Q: What are the two sequences?

A: The target is an ACT domain-containing protein from an unclassified Psychromonas, possibly just one domain of it: MSNQILLTITGEYHVNLVNMLSEKTHALEGKWLNSKINHIDNQMAGLIKVELDPQHLKQLIDDIKQLGLTVTWMELPPIVEDQVTRFNLSIDAKDRLGLVKDISAVLNDYDLQLQNMECNRIGVPDIGGTVFTSHFHISTVNPLDQDELLKSLQQISTDLVADIKKL

The starting binder is a nanobody: DVQLQESGGGSVQAGGSLTLSCTASGLGFNSNWMGWYRQAPGKERELIATILISGSASYKDSVQGRFIITRDNTGDNTKSTVTLQMNRLKPEDTAVYYCNTMDSNDNGDTWGQGTRVTVSS

Predicted structure:
Amino acid sequence: MSNQILLTITGEYHVNLVNMLSEKTHALEGKWLNSKINHIDNQMAGLIKVELDPQHLKQLIDDIKQLGLTVTWMELPPIVEDQVTRFNLSIDAKDRLGLVKDISAVLNDYDLQLQNMECNRIGVPDIGGTVFTSHFHISTVNPLDQDELLKSLQQISTDLVADIKKL
Amino acid sequence: DVQLQESGGGSVQAGGSLTLSCTASGLGFNSNWMGWYRQAPGKERELIATILISGSASYKDSVQGRFIITRDNTGDNTKSTVTLQMNRLKPEDTAVYYCNTMDSNDNGDTWGQGTRVTVSS
Repeated sequence: MSNQILLTITGEYHVNLVNMLSEKTHALEGKWLNSKINHIDNQMAGLIKVELDPQHLKQLIDDIKQLGLTVTWMELPPIVEDQVTRFNLSIDAKDRLGLVKDISAVLNDYDLQLQNMECNRIGVPDIGGTVFTSHFHISTVNPLDQDELLKSLQQISTDLVADIKKL
Repeated sequence: DVQLQESGGGSVQAGGSLTLSCTASGLGFNSNWMGWYRQAPGKERELIATILISGSASYKDSVQGRFIITRDNTGDNTKSTVTLQMNRLKPEDTAVYYCNTMDSNDNGDTWGQGTRVTVSS
């Protein structure tokens, strides 16, 4: 009988990592149901949901550890899917302390769930300042007034530019 | 620390039944995997039955339908008793049976001392 297991994996990144992880899972007749894997510099972290017979779990964990990775796991209960609306949100602003906190507070006020976030800081040689750039995948089960959200975000800083697209 | 205590081994005639028990203590609050292995003389240790904290169980084909694994946890999941009911035993089931657990947080791997099962023809 197969169960859904969430794997949490960290370690050094290398180009064959995803292939090796998927091969170990497939060799044990496991299925990747969902995954989110990223790296920053030479370090990776990932969440992988697998469907796997419990008899194979110990071997899968051992195989992942033999790749030099740190892994933890959690048995997942059955999940009822919800209808959600998804959006891409881009935000650029002059960088400052507390910017991510302020953006996050606005998203929380609109009951938006963060599916993915990517943020960068870019130096601007002409003025010696730093620009914050970001991209968010967000979702909600509620109706969203996109114009009102953008106005709320723009109040965070006078130089903040935000753009949102429904997916 | 996780501590495992196995019991229930012994000798029986083919067709008979035995019940093995494994009491685990010192478990974390998170999920854990528990399994029964056996090792016959001259053979490698093999996993024959597993059970997750939810009670979800899985069996090796050679024991499917004859062996039943169950578990009873404390309300906070820090203690667990895992039971292996072995029915319609065959001489090829003769082995030392080991209880094993793997914790979900640190993947700690703890083994019992083993309990011997002998099935006579």

Numbering runs sequentially along each chain, not by an antibody scheme. All structures and outcomes here are computed, not measured.

Q: Where does the nanobody sit?

A: It covers the target's helix from P54 to K65, the strand from V71 to E75, and the N-terminus. CDR2 lies near target N3 and P54, while CDR1 and CDR3 meet target L57, K58 and W73. Each variant alters the working design, the best binder so far.

Q: What do S31→R in CDR1 and T50→Y in CDR2 do?

A: They are predicted to be severely damaging, leaving no reliable binding arrangement. S31 rests against target W73, and T50 against target P54 and Q55. Both replacements are much larger and may crowd the interface.

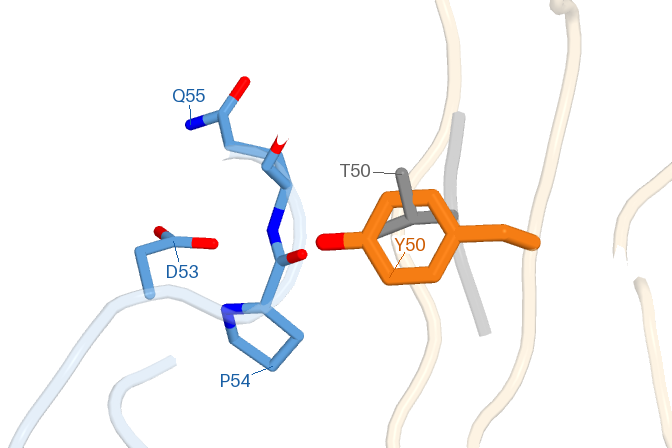
T50→Y beside target D53, P54 and Q55, with the old side chain gray, the new one orange and target residues blue. These views use one predicted model apiece and draw its polar contacts as dashes; the text goes by what most predictions agree on, which may be fewer bonds.

Q: What about L52→Y, S56→W and Y59→G in CDR2?

A: This variant is predicted to bind more tightly and becomes the working design. Y52 keeps the leucine's contacts with target N3, P54 and E75, adds I5 and D53, and hydrogen-bonds to the backbone of the target's own L52. W56 trades a hydrogen bond to target N3 for broad contact with M1, S2, N3 and P54. Position 59 loses its backbone bond to target Q55. The added aromatic surface plausibly outweighs that loss, though no change is isolated.

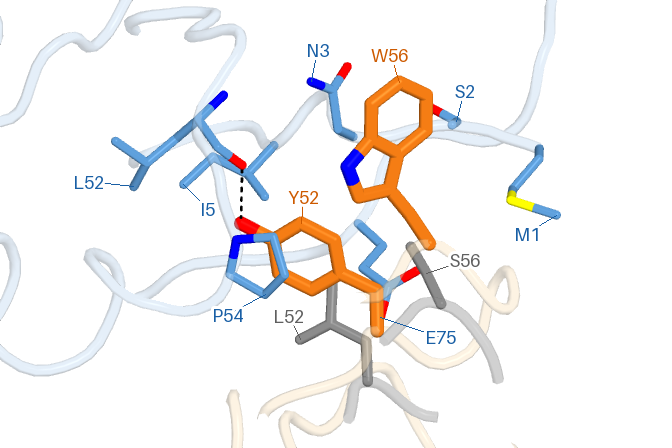
L52→Y and S56→W with target M1, S2, N3, I5, L52, P54 and E75.

Q: And Y52→Q, S58→Q and N107→M?

A: These are expected to hurt badly, and the complex becomes uncertain. Glutamine lacks Y52's ring, Q58 may be too long for serine's hydrogen bonds to target D53 and Q55, and methionine cannot reproduce N107's bonds to target V71 and W73.

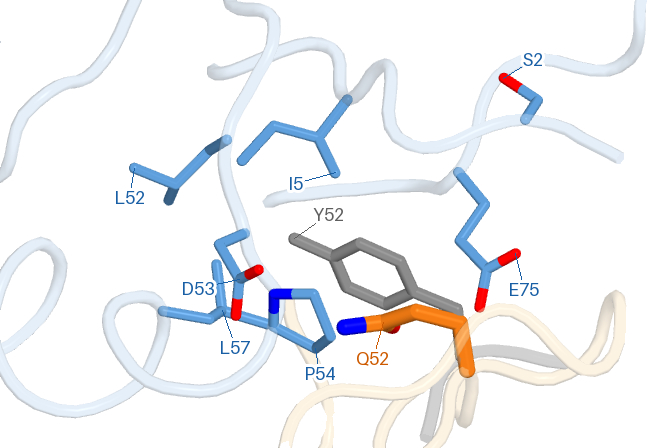
Y52→Q, laid onto the earlier design's pose, near target I5, P54 and E75.

Q: How do S58→G, S104→D and D109→N fare?

A: Much weaker binding is predicted. Glycine removes the hydroxyl that bonds to target D53. In CDR3, position 104 loses its backbone bond to target W73, and neutral N109 gives up the salt bridge with target K58. All three now only graze the target.

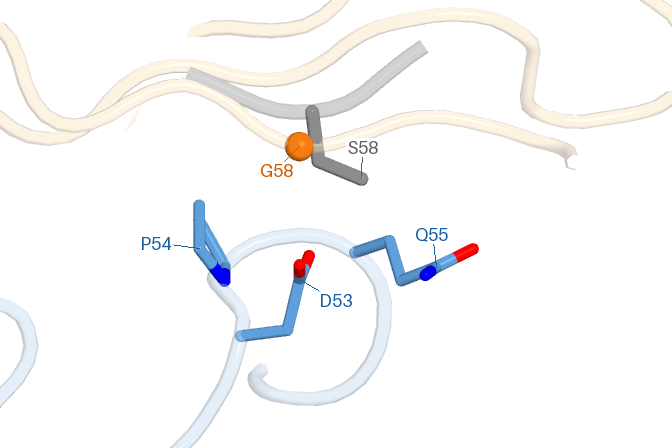
S58→G beside target D53, P54 and Q55.

Q: What happens with S31→P and Y52→R?

A: The pair is predicted to be very damaging, with no dependable placement. Proline cannot make S31's hydrogen bond to the backbone of target E75. Arginine might attract E75, but probably fits less well than tyrosine against target I5 and P54.

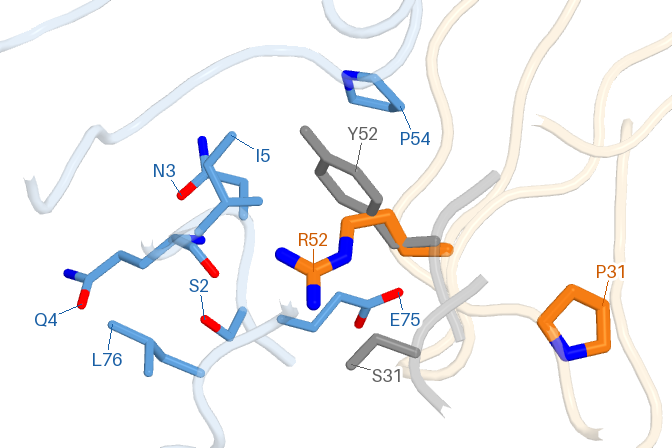
Y52→R and S31→P, laid onto the earlier design's pose, near target I5, P54 and E75.

Q: What about N105→W and D109→Y in CDR3?

A: They are expected to hurt greatly, and the binder's position becomes unclear. N105 only brushes target T72, but D109 pairs with target K58. Losing that charge is a likely cause, as is the added bulk.

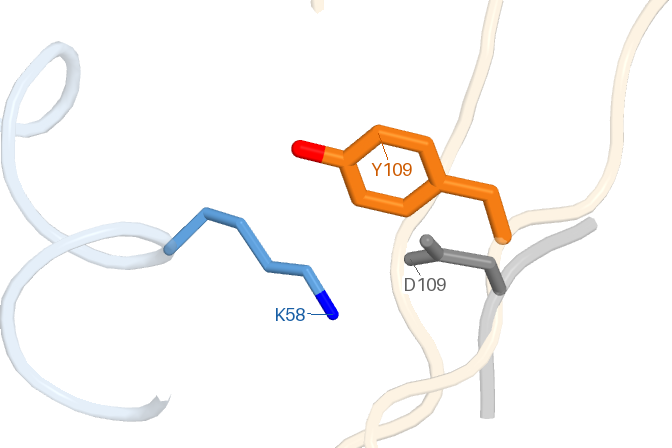
D109→Y beside target K58.

Q: And Y52→E with W56→N?

A: This variant is predicted to bind far more weakly, with no convincing complex. It removes both rings covering target N3 and P54, and the new negative charge may repel target E75.

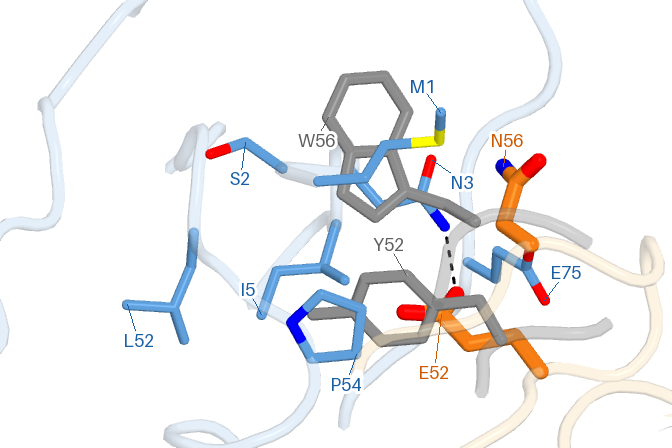
Y52→E and W56→N near target N3, P54 and E75.

Q: What does M102→F do in CDR3?

A: It is predicted to be advantageous and joins the working design. Methionine touches target L57, K58 and W73; phenylalanine keeps these and reaches I61, probably filling this largely nonpolar patch better. In CDR1, S31 loosens while N30 gains a backbone bond to target E75.

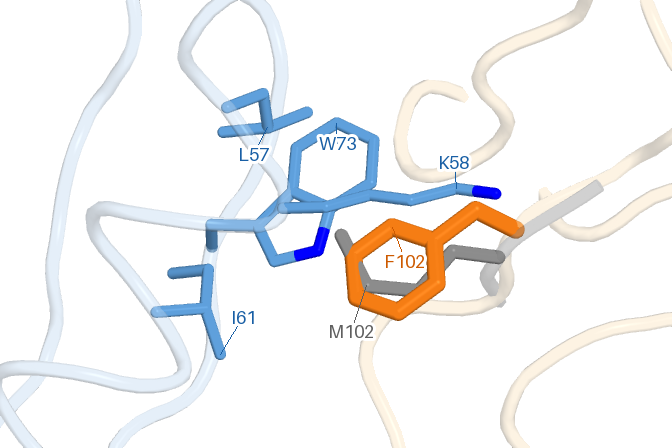
M102→F among target L57, K58, I61 and W73.

Q: How about F102→G and S104→D?

A: Severe damage is predicted, and no clear binding mode remains. Glycine would leave the patch around target L57 and I61 empty, while aspartate brings a charge beside target W73, where S104 bonds to the backbone.

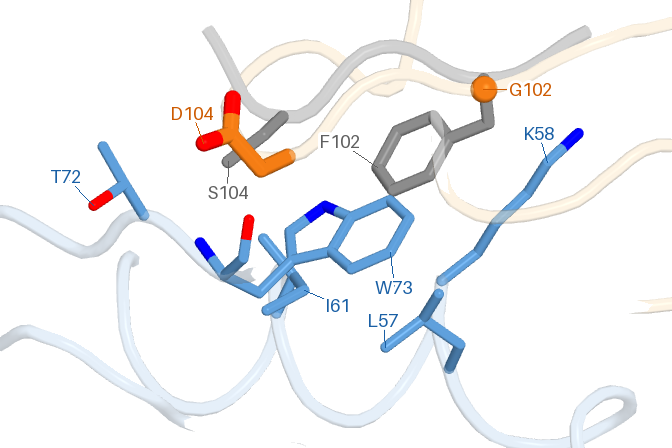
S104→D and F102→G, laid onto the earlier design's pose, near target L57, I61 and W73.

Q: What about N30→F, S31→Y and Y52→V?

A: Together they are expected to hurt badly, leaving the fit unresolved. Valine lacks the reach and hydroxyl Y52 uses to bond to target L52. The new CDR1 rings may also disturb N30's backbone bond to target E75.

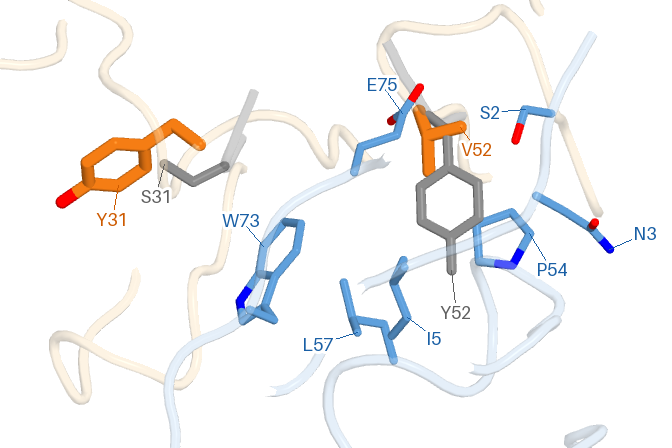
Y52→V and S31→Y, laid onto the earlier design's pose, near target P54, W73 and E75.

Q: And Y52→S with G55→D?

A: Binding is predicted to be far weaker, with no trustworthy arrangement. Serine keeps a hydroxyl but is too short to span target I5 and P54. G55 hardly meets target M1, so aspartate there may matter more for the loop's shape.

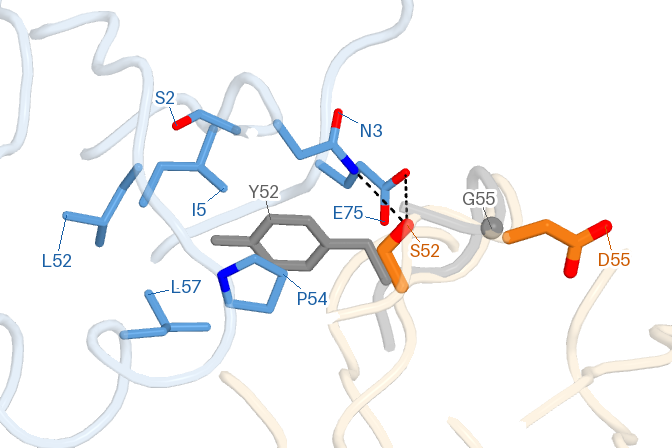
Y52→S and G55→D near target I5, L52, P54 and E75.

Q: What do W33→L in CDR1 and S104→G in CDR3 do?

A: They are expected to help, and both enter the working design. Leucine keeps tryptophan's contacts with target L57 and W73 but loses K58 and P54, including a hydrogen bond. G104 bonds backbone to backbone with target W73, and binder N107 regains its bond to that residue. Smaller side chains may let the loops settle better, though the contacts do not fully explain the gain.

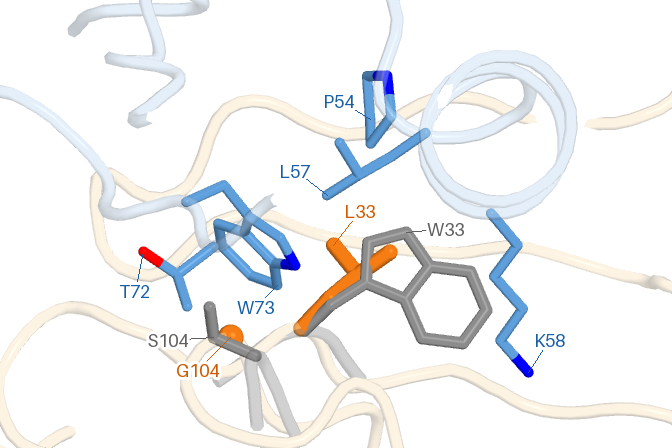
W33→L and S104→G near target P54, L57, K58 and W73.

Q: What about L33→M?

A: It is predicted to be tolerated without gain, so leucine stays. Methionine adds target P54 and K58 to L57 and W73, yet touching more residues brings no clear benefit.

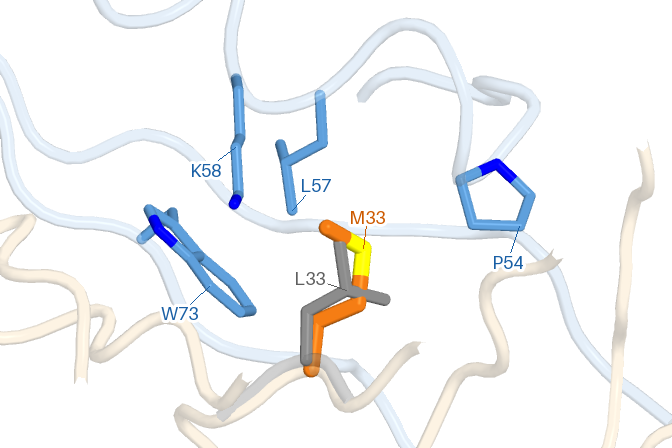
L33→M among target P54, L57, K58 and W73.

Q: And L33→K with D103→L?

A: These are predicted to be highly damaging, and the binder has no settled position. Lysine would put a charge against nonpolar target L57 and near positive K58. D103 scarcely reaches target W73, but could be supporting CDR3's shape.

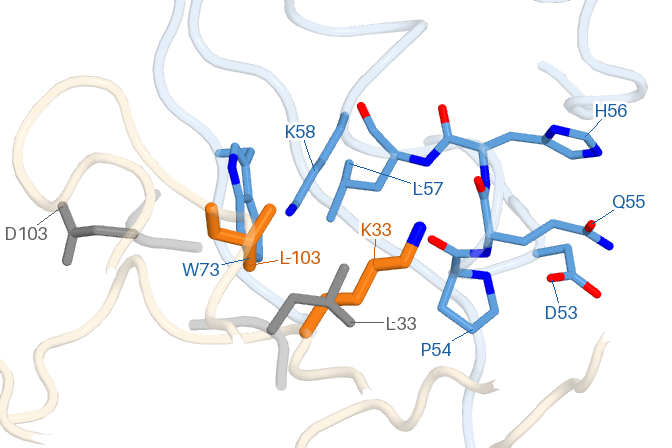
L33→K and D103→L, laid onto the earlier design's pose, near target L57, K58 and W73.

Q: What does F102→Y do?

A: Predicted binding is about unchanged, and phenylalanine stays. Tyrosine meets the same target L57, K58, I61 and W73, while binder N107 loses its bond to W73. The hydroxyl seems to add nothing.

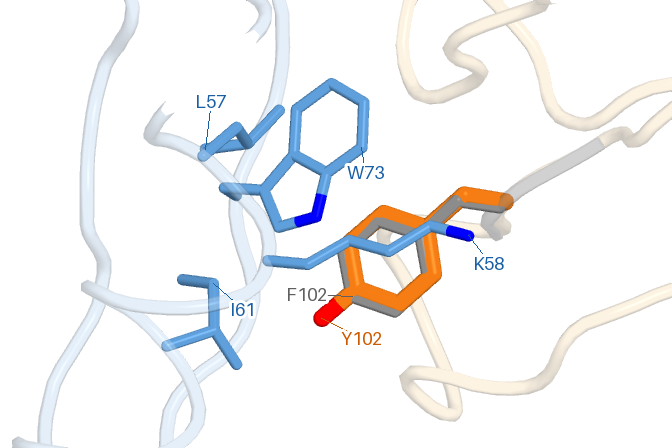
F102→Y among target L57, K58, I61 and W73.

Q: How do S54→I, D103→Y and N107→S fare?

A: The variant is predicted to bind more weakly. I54 touches target E75 and P78 but loses serine's side-chain bonds to S2 and E75. S107 keeps the bond to target V71 and gains K65, but loses I61 and W73. Y103's new backbone bond to target W73 apparently does not compensate.

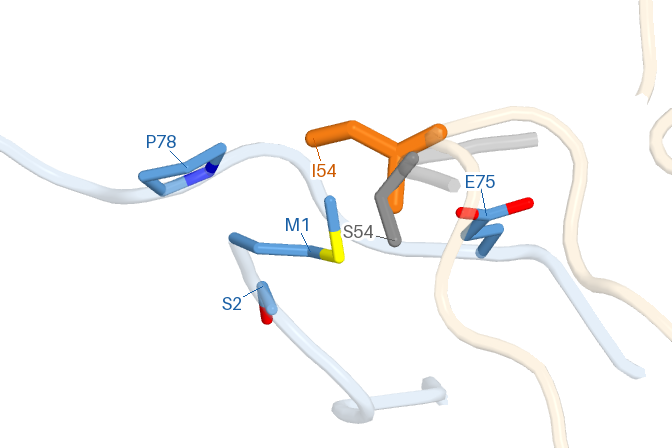
S54→I near target M1, S2, E75 and P78.

Q: What about N30→L?

A: It is expected to make little difference, so asparagine stays. Leucine adds contact with target M74 and keeps the bond to target E75, which uses only backbone atoms.

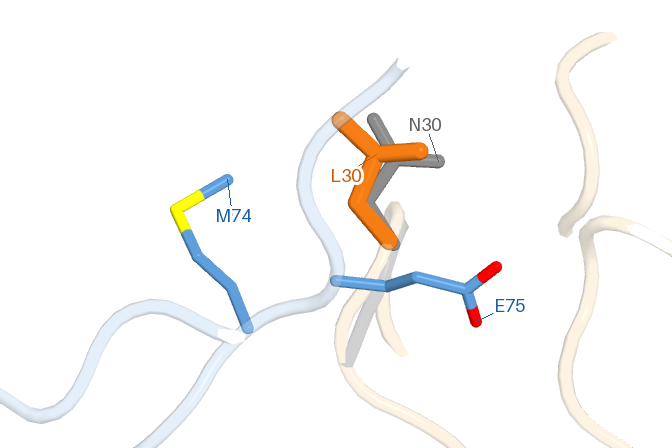
N30→L beside target M74 and E75.

Q: And N30→F with S54→P?

A: They are expected to hurt substantially. Position 30 loses its backbone bond to target E75. Proline has neither the hydroxyl nor the backbone NH available to S54, and the bonds to target S2 and E75 disappear. Binder W56 also loses target N3 and P54, suggesting that CDR2 shifts.

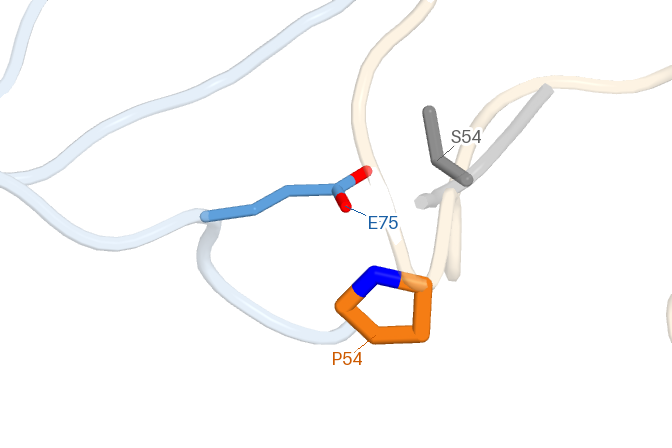
S54→P beside target E75, with the old binder laid onto the new pose.

Q: Which design comes out best overall?

A: The one carrying W33→L, L52→Y, S56→W, Y59→G, M102→F and S104→G. It is predicted to bind far more tightly than the start, with a confidently modelled interface.

Its sequence is: DVQLQESGGGSVQAGGSLTLSCTASGLGFNSNLMGWYRQAPGKERELIATIYISGWASGKDSVQGRFIITRDNTGDNTKSTVTLQMNRLKPEDTAVYYCNTFDGNDNGDTWGQGTRVTVSS

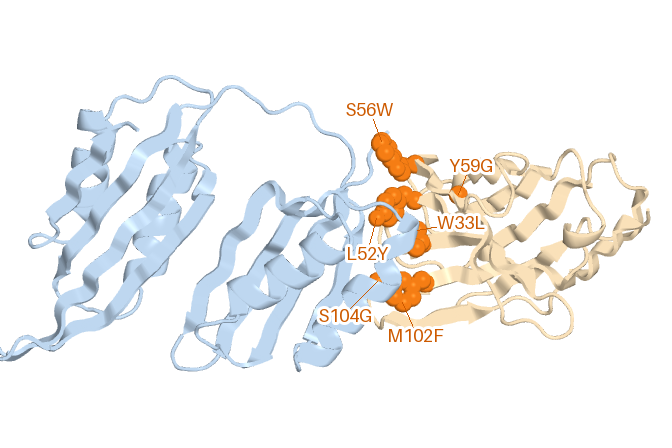
The final complex, with the target pale blue, the binder pale orange and side chains that differ from the start as orange spheres.

Q: What does this target want from a binder?

A: The predictions favor aromatic cover on two patches. Binder Y52 and W56 cover the target's N-terminus and P54, while phenylalanine or tyrosine at 102 fills the surface around target L57, I61 and W73. Leucine or methionine suits neighboring position 33, and glycine at 104 allows a backbone bond to target W73.

They also favor keeping the binder's polar anchors: S54 for target S2 and E75, S58 for target D53, N107 for target V71 and W73, and D109 for target K58.

They disfavor replacing Y52 with small or charged residues, putting bulk at 31 or 50, charging 33 or 104, emptying 102, or placing proline at 54. These warnings come from combined changes, so the blame on any one position remains an inference.